Biochemist: The target is a bacterial molybdopterin adenylyltransferase: MKVVVVTISDRASRGAYEDLSGPEIERLVLARFPDAEVSRRVVPDEPESILAALEAGSAADVILTTGGTGLSPRDITPEVTREFCDRETPGIAEALRTQSYAETPAAMLSRGYAGLKGSCLVVNFPGSLKAGSRCMEVLGPVLDHALRMIRGEGH

The starting design is a 92-residue minibinder: MPPPRDAEELEPFAYLLVRRLLREYAAIGDPEAEAALATARDLEDLFLVIGPMELEKLFAEAEEEAGGPFPEEVAEALDRVIQRIVDWDRRQ

Predicted structure:
Amino acid sequence: MKVVVVTISDRASRGAYEDLSGPEIERLVLARFPDAEVSRRVVPDEPESILAALEAGSAADVILTTGGTGLSPRDITPEVTREFCDRETPGIAEALRTQSYAETPAAMLSRGYAGLKGSCLVVNFPGSLKAGSRCMEVLGPVLDHALRMIRGEGH
Amino acid sequence: MPPPRDAEELEPFAYLLVRRLLREYAAIGDPEAEAALATARDLEDLFLVIGPMELEKLFAEAEEEAGGPFPEEVAEALDRVIQRIVDWDRRQ
Repeated sequence: MKVVVVTISDRASRGAYEDLSGPEIERLVLARFPDAEVSRRVVPDEPESILAALEAGSAADVILTTGGTGLSPRDITPEVTREFCDRETPGIAEALRTQSYAETPAAMLSRGYAGLKGSCLVVNFPGSLKAGSRCMEVLGPVLDHALRMIRGEGH
Repeated sequence: MPPPRDAEELEPFAYLLVRRLLREYAAIGDPEAEAALATARDLEDLFLVIGPMELEKLFAEAEEEAGGPFPEEVAEALDRVIQRIVDWDRRQ
């Protein structure tokens, strides 16, 4: 399983502080899938930068993004992801929001998206560290089955 | 709450800005926001509820409210405060 983790942060992308979210998502992926190949990148909240990261990761089985899913004018990750993907997987995004809502009513304000680009599954995570852990609790158990379905079960 | 004019004013401003957001969440019934408001004394106490990327967004929103970017030394101070909190969190 090849996984790309994309952190979307203006300040972390220029090295203003160390990204904690990407490494934590990587840790959670490897804890569940020890043989996974995980790569990380950090990009600013700019449409072209996010799109370039998604395109560069499109050969992976999964792209997990973190950040840019709120209501701020600079929160554009869902829109860039939607334009990048060719099919929506709305049940994934709904399940992630439902799990987060169990922790905070503010979760209904998240605009996270999930979809497919060819055979690549792309899933938006909220930017908080705790949210990444909860999202992996939801997505992790079904991820291997979802990838088999995307490949047509054996091919 | 007056905009920060220099690096020394950044951290008190950021603390009040985070508390303002948490009061909004508490008003809609967020129990973590309620607990944090009751016990927090500084930004480190709030970090697990409001992470670096959320604080970054709150700061950008505050700049928009003020009609433009804060002085560069204020933005640089924010970066240093965030990195300090990140380093603190890694030791916990």

Where do they meet?

Structural biologist: The binder's fourth and fifth helices cover the target's Arg11, Tyr17 and Leu20 and reach its acidic Asp45 and Asp75. The first helix rests against target Pro105 and Ala106. All structures and binding effects here are computed, not measured.

Biochemist: Call the best design so far the parent. Would you expect the binder mutations I28L and V86A to help? Ile28 touches target Pro105, and Val86 touches Leu20.

Structural biologist: No, they are predicted to hinder binding. No reliable complex emerges, and the two effects cannot be separated here.

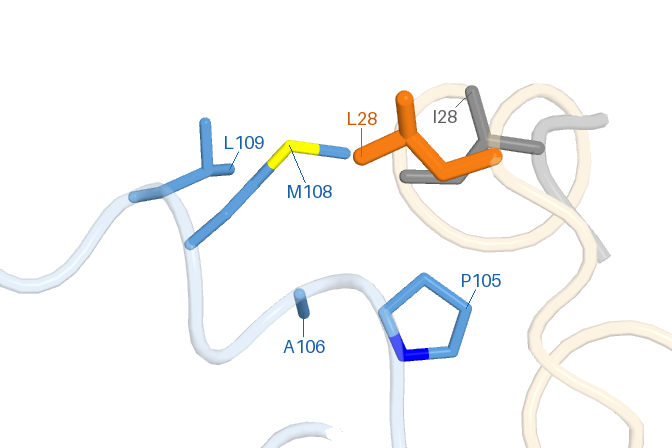
I28L near target Pro105 and Ala106, with the old side chain gray, the new one orange and target residues blue. The close-ups each come from a single predicted structure, whose polar contacts are dashed; the discussion ignores those that don't recur across predictions.

Biochemist: Pro52 rests on target Tyr17, while Glu56 hydrogen-bonds to Ser9, Tyr17 and the backbone of Asp10 and Arg11. True or false: P52V with E56V is expected to cost binding.

Structural biologist: True, predicted binding falls, and the binder's placement becomes uncertain. Valine cannot make glutamate's hydrogen bonds, though replacing proline may also matter.

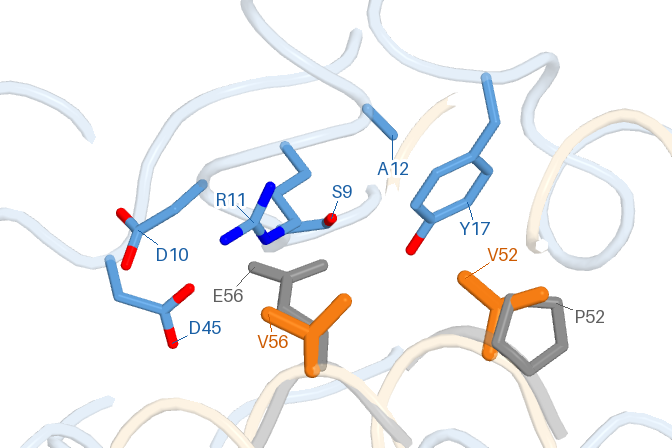
P52V and E56V laid onto the parent's pose, near target Ser9, Arg11 and Tyr17.

Biochemist: Lys57 forms salt bridges with target Asp45 and Asp75, and Glu61 grazes Ser72. Is the K57R, E61D variant predicted to bind more tightly or more loosely?

Structural biologist: Far more tightly, by prediction, so it becomes the parent. Arg57 keeps both bridges and packs against target Ser72, Arg74 and Asp75, despite Arg74's like charge. Asp61 hydrogen-bonds to Ser72. Either the broader cation or the shorter acid could be responsible.

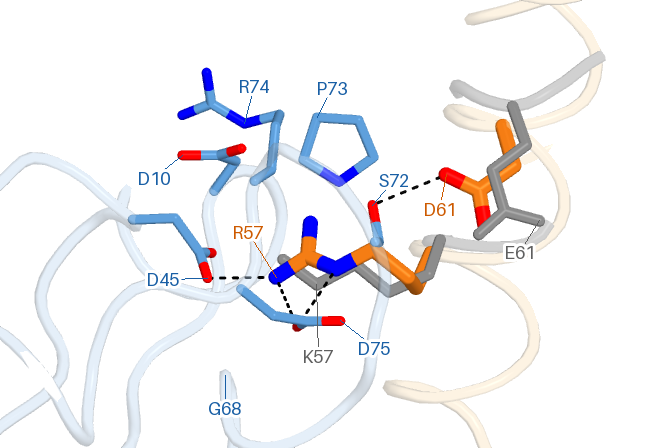
K57R and E61D near target Asp45, Ser72, Arg74 and Asp75.

Biochemist: Would P52H, replacing the proline against target Tyr17, be expected to raise or lower binding?

Structural biologist: The prediction is a sharp drop. No dependable pose results; histidine may be too bulky there.

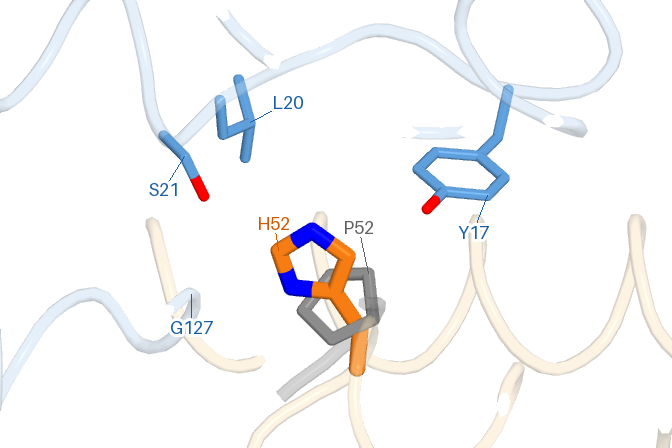
P52H near target Tyr17 and Leu20.

Biochemist: Met53 nestles against target Thr7 and Gly127. Does M53Q undermine the parent?

Structural biologist: No, predicted binding keeps pace, though the parent retains methionine. Gln53 still touches Gly127 and hydrogen-bonds to target Ser21, Thr66 and the Ile8 backbone. Those bonds may just repay the cost of taking an amide out of water.

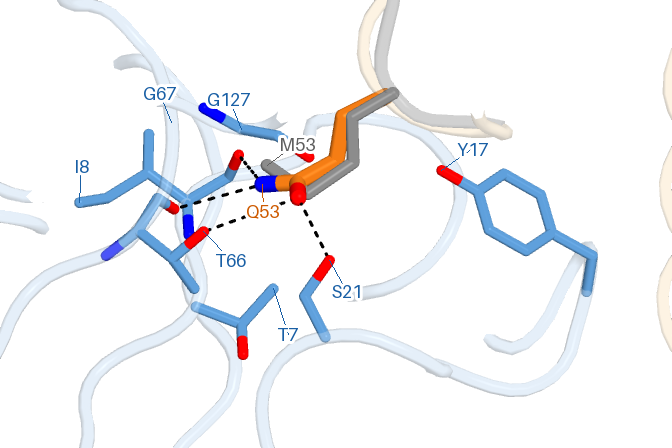
M53Q near target Thr7, Ser21, Thr66 and Gly127.

Biochemist: Characterise R57S, which replaces the arginine bridging target Asp45 and Asp75.

Structural biologist: Greatly impaired binding is predicted. Serine merely brushes target Ser72, and losing both salt bridges is the likely cause.

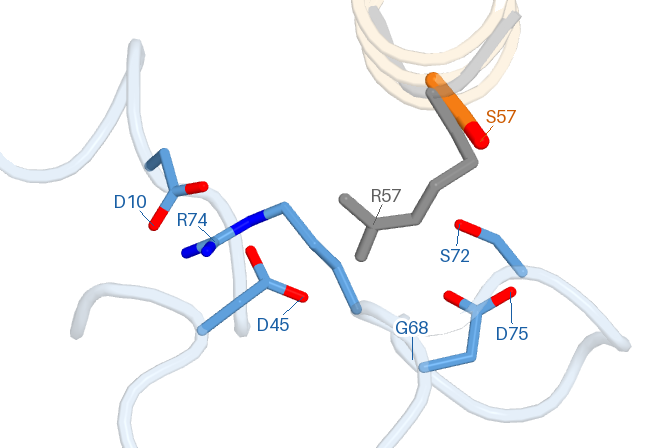
R57S near target Asp45, Ser72 and Asp75.

Biochemist: Glu32 pairs with target Lys130, while Asp87 has no consistent partner. Should E32G with D87T help?

Structural biologist: No, it is expected to hinder engagement badly, leaving no clear pose. Glycine removes a salt bridge and may loosen the second helix, but D87T could contribute.

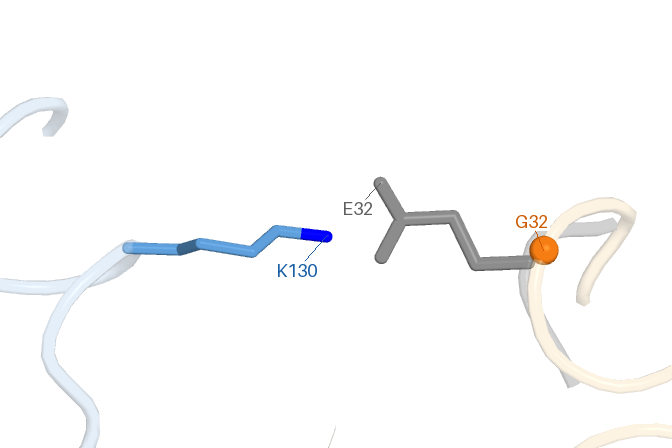
E32G laid onto the parent's pose, near target Lys130.

Biochemist: Gly29, in a loop, skims target Pro105, and Arg57 holds the two aspartates. True or false: G29F with R57D reduces predicted binding.

Structural biologist: True, a large loss is expected, with no convincing complex. Asp57 would plausibly repel those acids, and phenylalanine might also strain the loop.

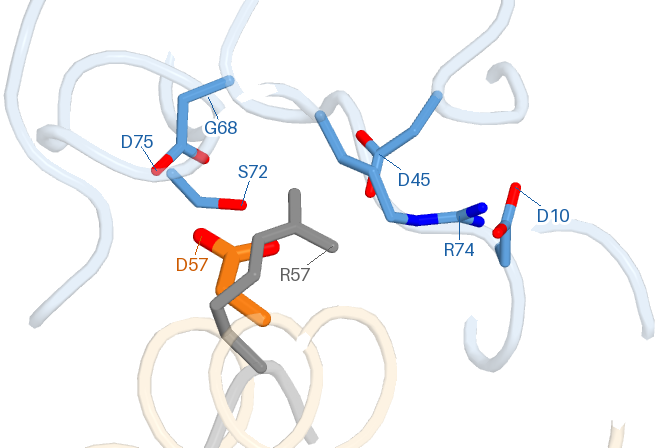
R57D near target Asp45 and Asp75.

Biochemist: Glu56 makes its hydrogen bonds close to the like charges of target Asp10 and Asp45. Is E56H modelled as tighter or looser?

Structural biologist: Much looser in the prediction, without a settled placement. Histidine probably cannot reproduce the carboxylate's bonding network, which seems to outweigh the repulsion.

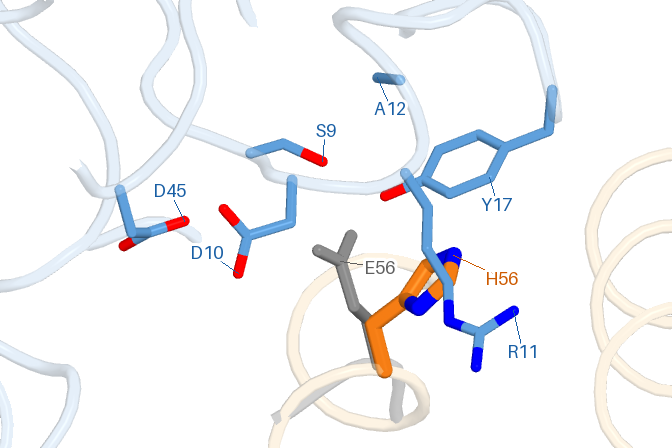
E56H laid onto the parent's pose, near target Ser9, Asp10, Arg11 and Tyr17.

Biochemist: Phe47, in the third helix, makes no lasting contact with the target. Would F47Y raise or lower predicted binding?

Structural biologist: It is expected to lower it greatly, and the pose becomes unreliable. The contacts do not explain this; perhaps the hydroxyl disturbs the binder's own packing.

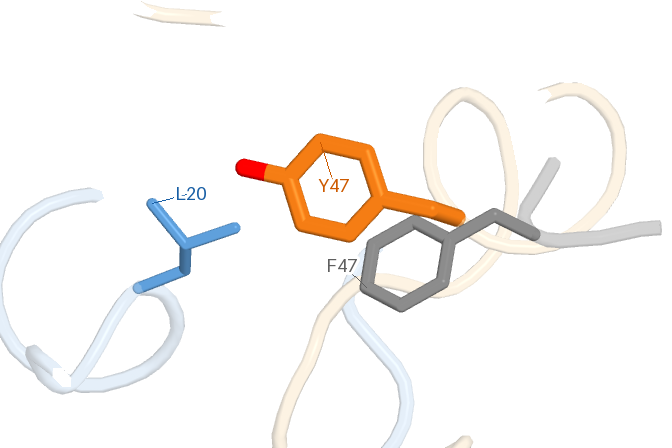
F47Y laid onto the parent's pose, near target Leu20.

Biochemist: Does I28L alone, at the contact with target Pro105, undermine the parent?

Structural biologist: Yes, modelled binding weakens. Leucine still touches Pro105, but elsewhere binder Asp89 loses contact with target Leu20. The different branching may shift how the binder sits.

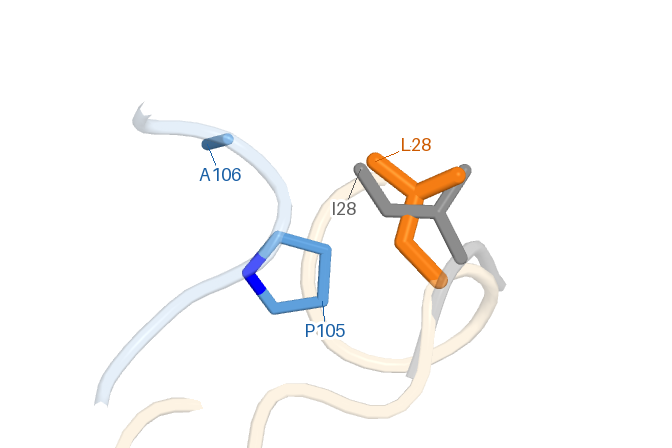
I28L near target Pro105 and Ala106.

Biochemist: And how would you characterise V86A alone, where valine leans on target Leu20?

Structural biologist: Predicted binding is severely impaired, with no trustworthy pose. Alanine probably covers too little of that hydrophobic side chain.

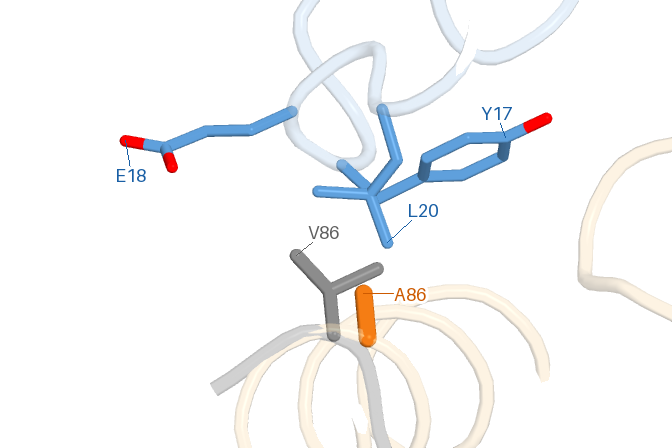
V86A near target Tyr17, Glu18 and Leu20.

Biochemist: Asp30 hydrogen-bonds to target Thr104, and Asp61 to Ser72. Would D30H with D61Q help?

Structural biologist: No, it is predicted to hurt considerably. The binder finds no definite position, possibly because both bonds are disrupted, but neither mutation can be singled out.

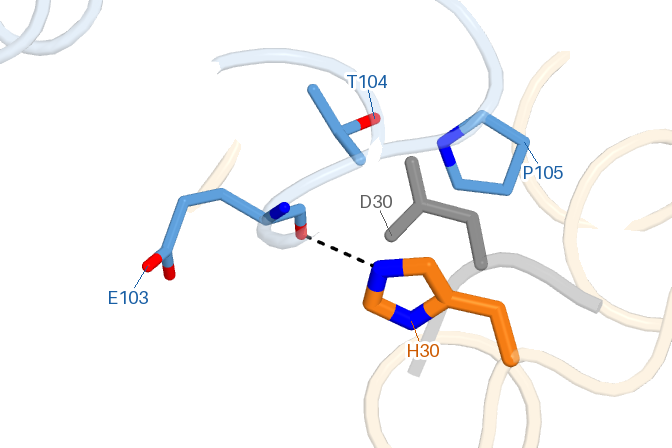
D30H near target Glu103, Thr104 and Pro105.

Biochemist: Ile82, in the fifth helix, lies against target Tyr17. True or false: I82L is expected to cost binding.

Structural biologist: False; the predicted gain is large, and the mutation is carried forward. Leu82 reaches target Arg11 as well as Tyr17, while binder Val86 adds contact with target Glu18. Moving the branch outward seems to fit this surface better.

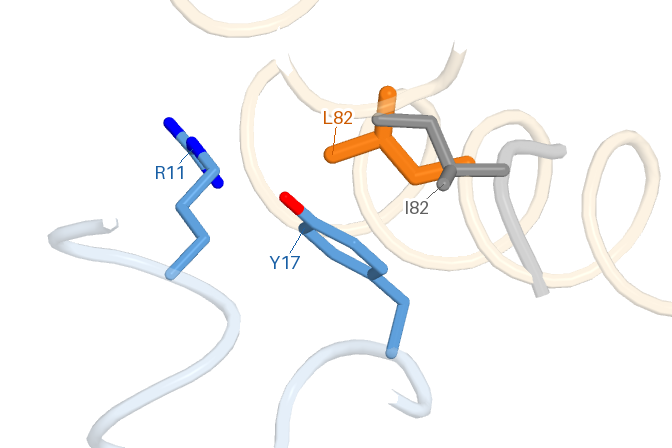
I82L near target Arg11 and Tyr17.

Biochemist: R57E with V86A changes the residues touching the target's aspartate pair and its Glu18 and Leu20. Is predicted binding tighter or looser?

Structural biologist: Far looser, as modelled. Glu57 loses the bridges and sits near target Asp75, probably repelling it. Ala86 keeps only Leu20, which binder Asp89 no longer touches. Both mutations may contribute.

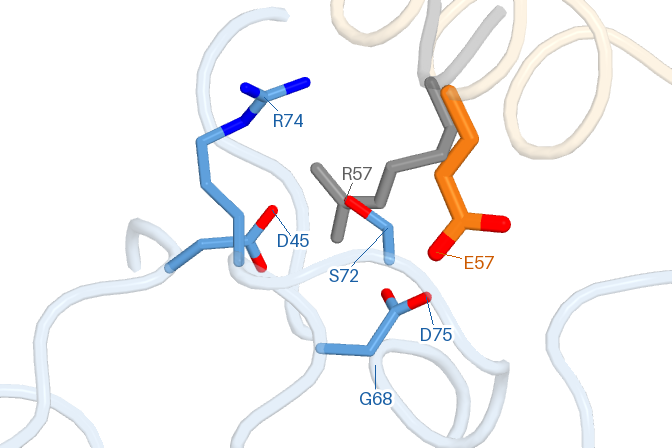
R57E near target Asp45, Arg74 and Asp75.

Biochemist: Glu32 bridges to target Lys130, and Ala75's backbone hydrogen-bonds to target Arg11. Would E32M with A75T raise or lower computed binding?

Structural biologist: The pair is predicted to lower it substantially. Met32 touches Lys130 without pairing charges, and Thr75 only grazes target Arg11 and Arg14. Either lost polar interaction could account for it.

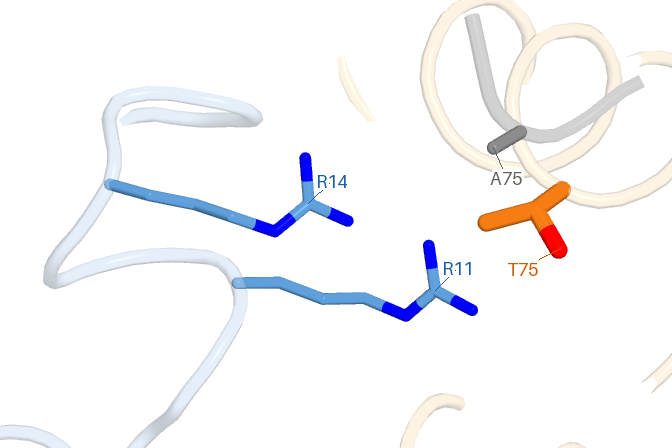
A75T near target Arg11 and Arg14.

Biochemist: Does A75Q, at that same backbone contact with target Arg11, undermine the parent?

Structural biologist: No, it improves predicted binding and joins the parent. Gln75 hydrogen-bonds to Arg11, probably helped by its long, flexible side chain. Binder Gln83 also gains a hydrogen bond to target Glu18, although binder Asp87 now approaches that like charge.

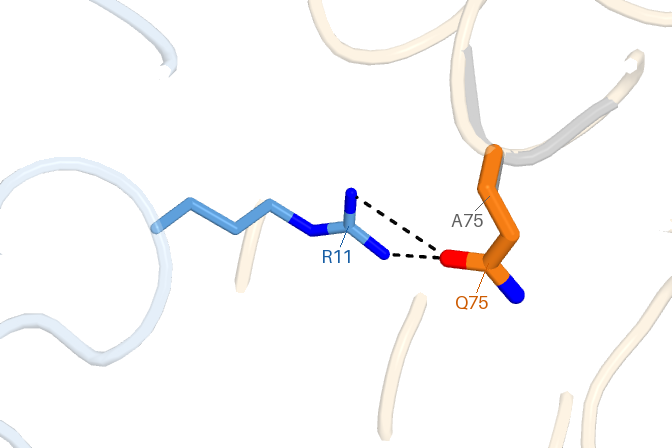
A75Q near target Arg11.

Biochemist: Characterise M53D, replacing the methionine against target Thr7 and Gly127.

Structural biologist: Computed binding is heavily impaired. Asp53 keeps Gly127 and bonds to the target's Ser128 backbone, but binder Gln83 loses its Tyr17 packing and its new bond to Glu18. Since glutamine is tolerated, the trouble is probably charge or shorter reach.

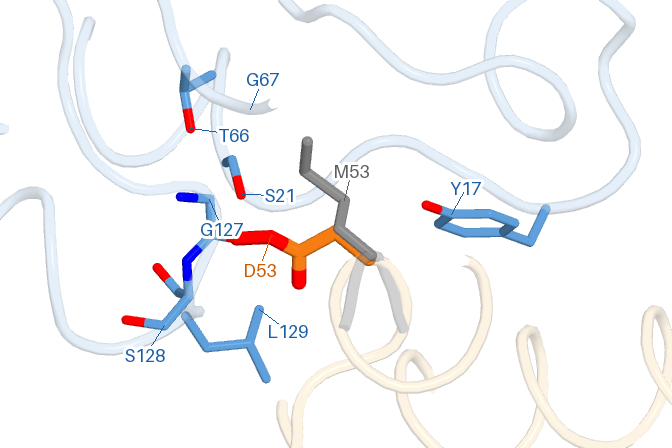
M53D near target Thr66, Gly127 and Ser128.

Biochemist: Which design comes out best overall?

Structural biologist: The variant carrying K57R, E61D, A75Q and I82L, predicted to bind far better than the start, with a confidently modelled interface: MPPPRDAEELEPFAYLLVRRLLREYAAIGDPEAEAALATARDLEDLFLVIGPMELERLFADAEEEAGGPFPEEVQEALDRVLQRIVDWDRRQ

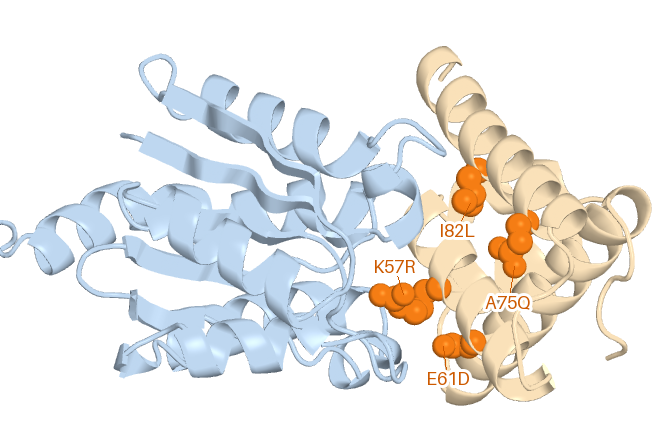
The final complex, target pale blue and binder pale orange, with the K57R, E61D, A75Q and I82L side chains as orange spheres.

Biochemist: So what does this target want from a binder?

Structural biologist: On the fourth helix, the predictions favor a positive charge at 57 facing target Asp45 and Asp75, best as arginine accompanied by Asp61. They also favor Glu56's hydrogen-bonding carboxylate, compact Pro52, and a long, neutral methionine or glutamine at 53.

On the fifth helix, they favor Leu82 against target Arg11 and Tyr17, Val86 over Leu20, and Gln75 bonding to Arg11. Binder Asp79 and Arg90 supply further salt bridges, though no variant tests them. Elsewhere on the binder, Ile28 and Phe47 are preferred, as are Asp30 and Glu32 on the weaker evidence of paired mutations.

The predictions disfavor serine or an acid at 57, aspartate at 53, histidine at 52 or 56, and alanine at 86. Even conservative swaps depend on their surroundings: leucine beats isoleucine at 82 but loses to it at 28.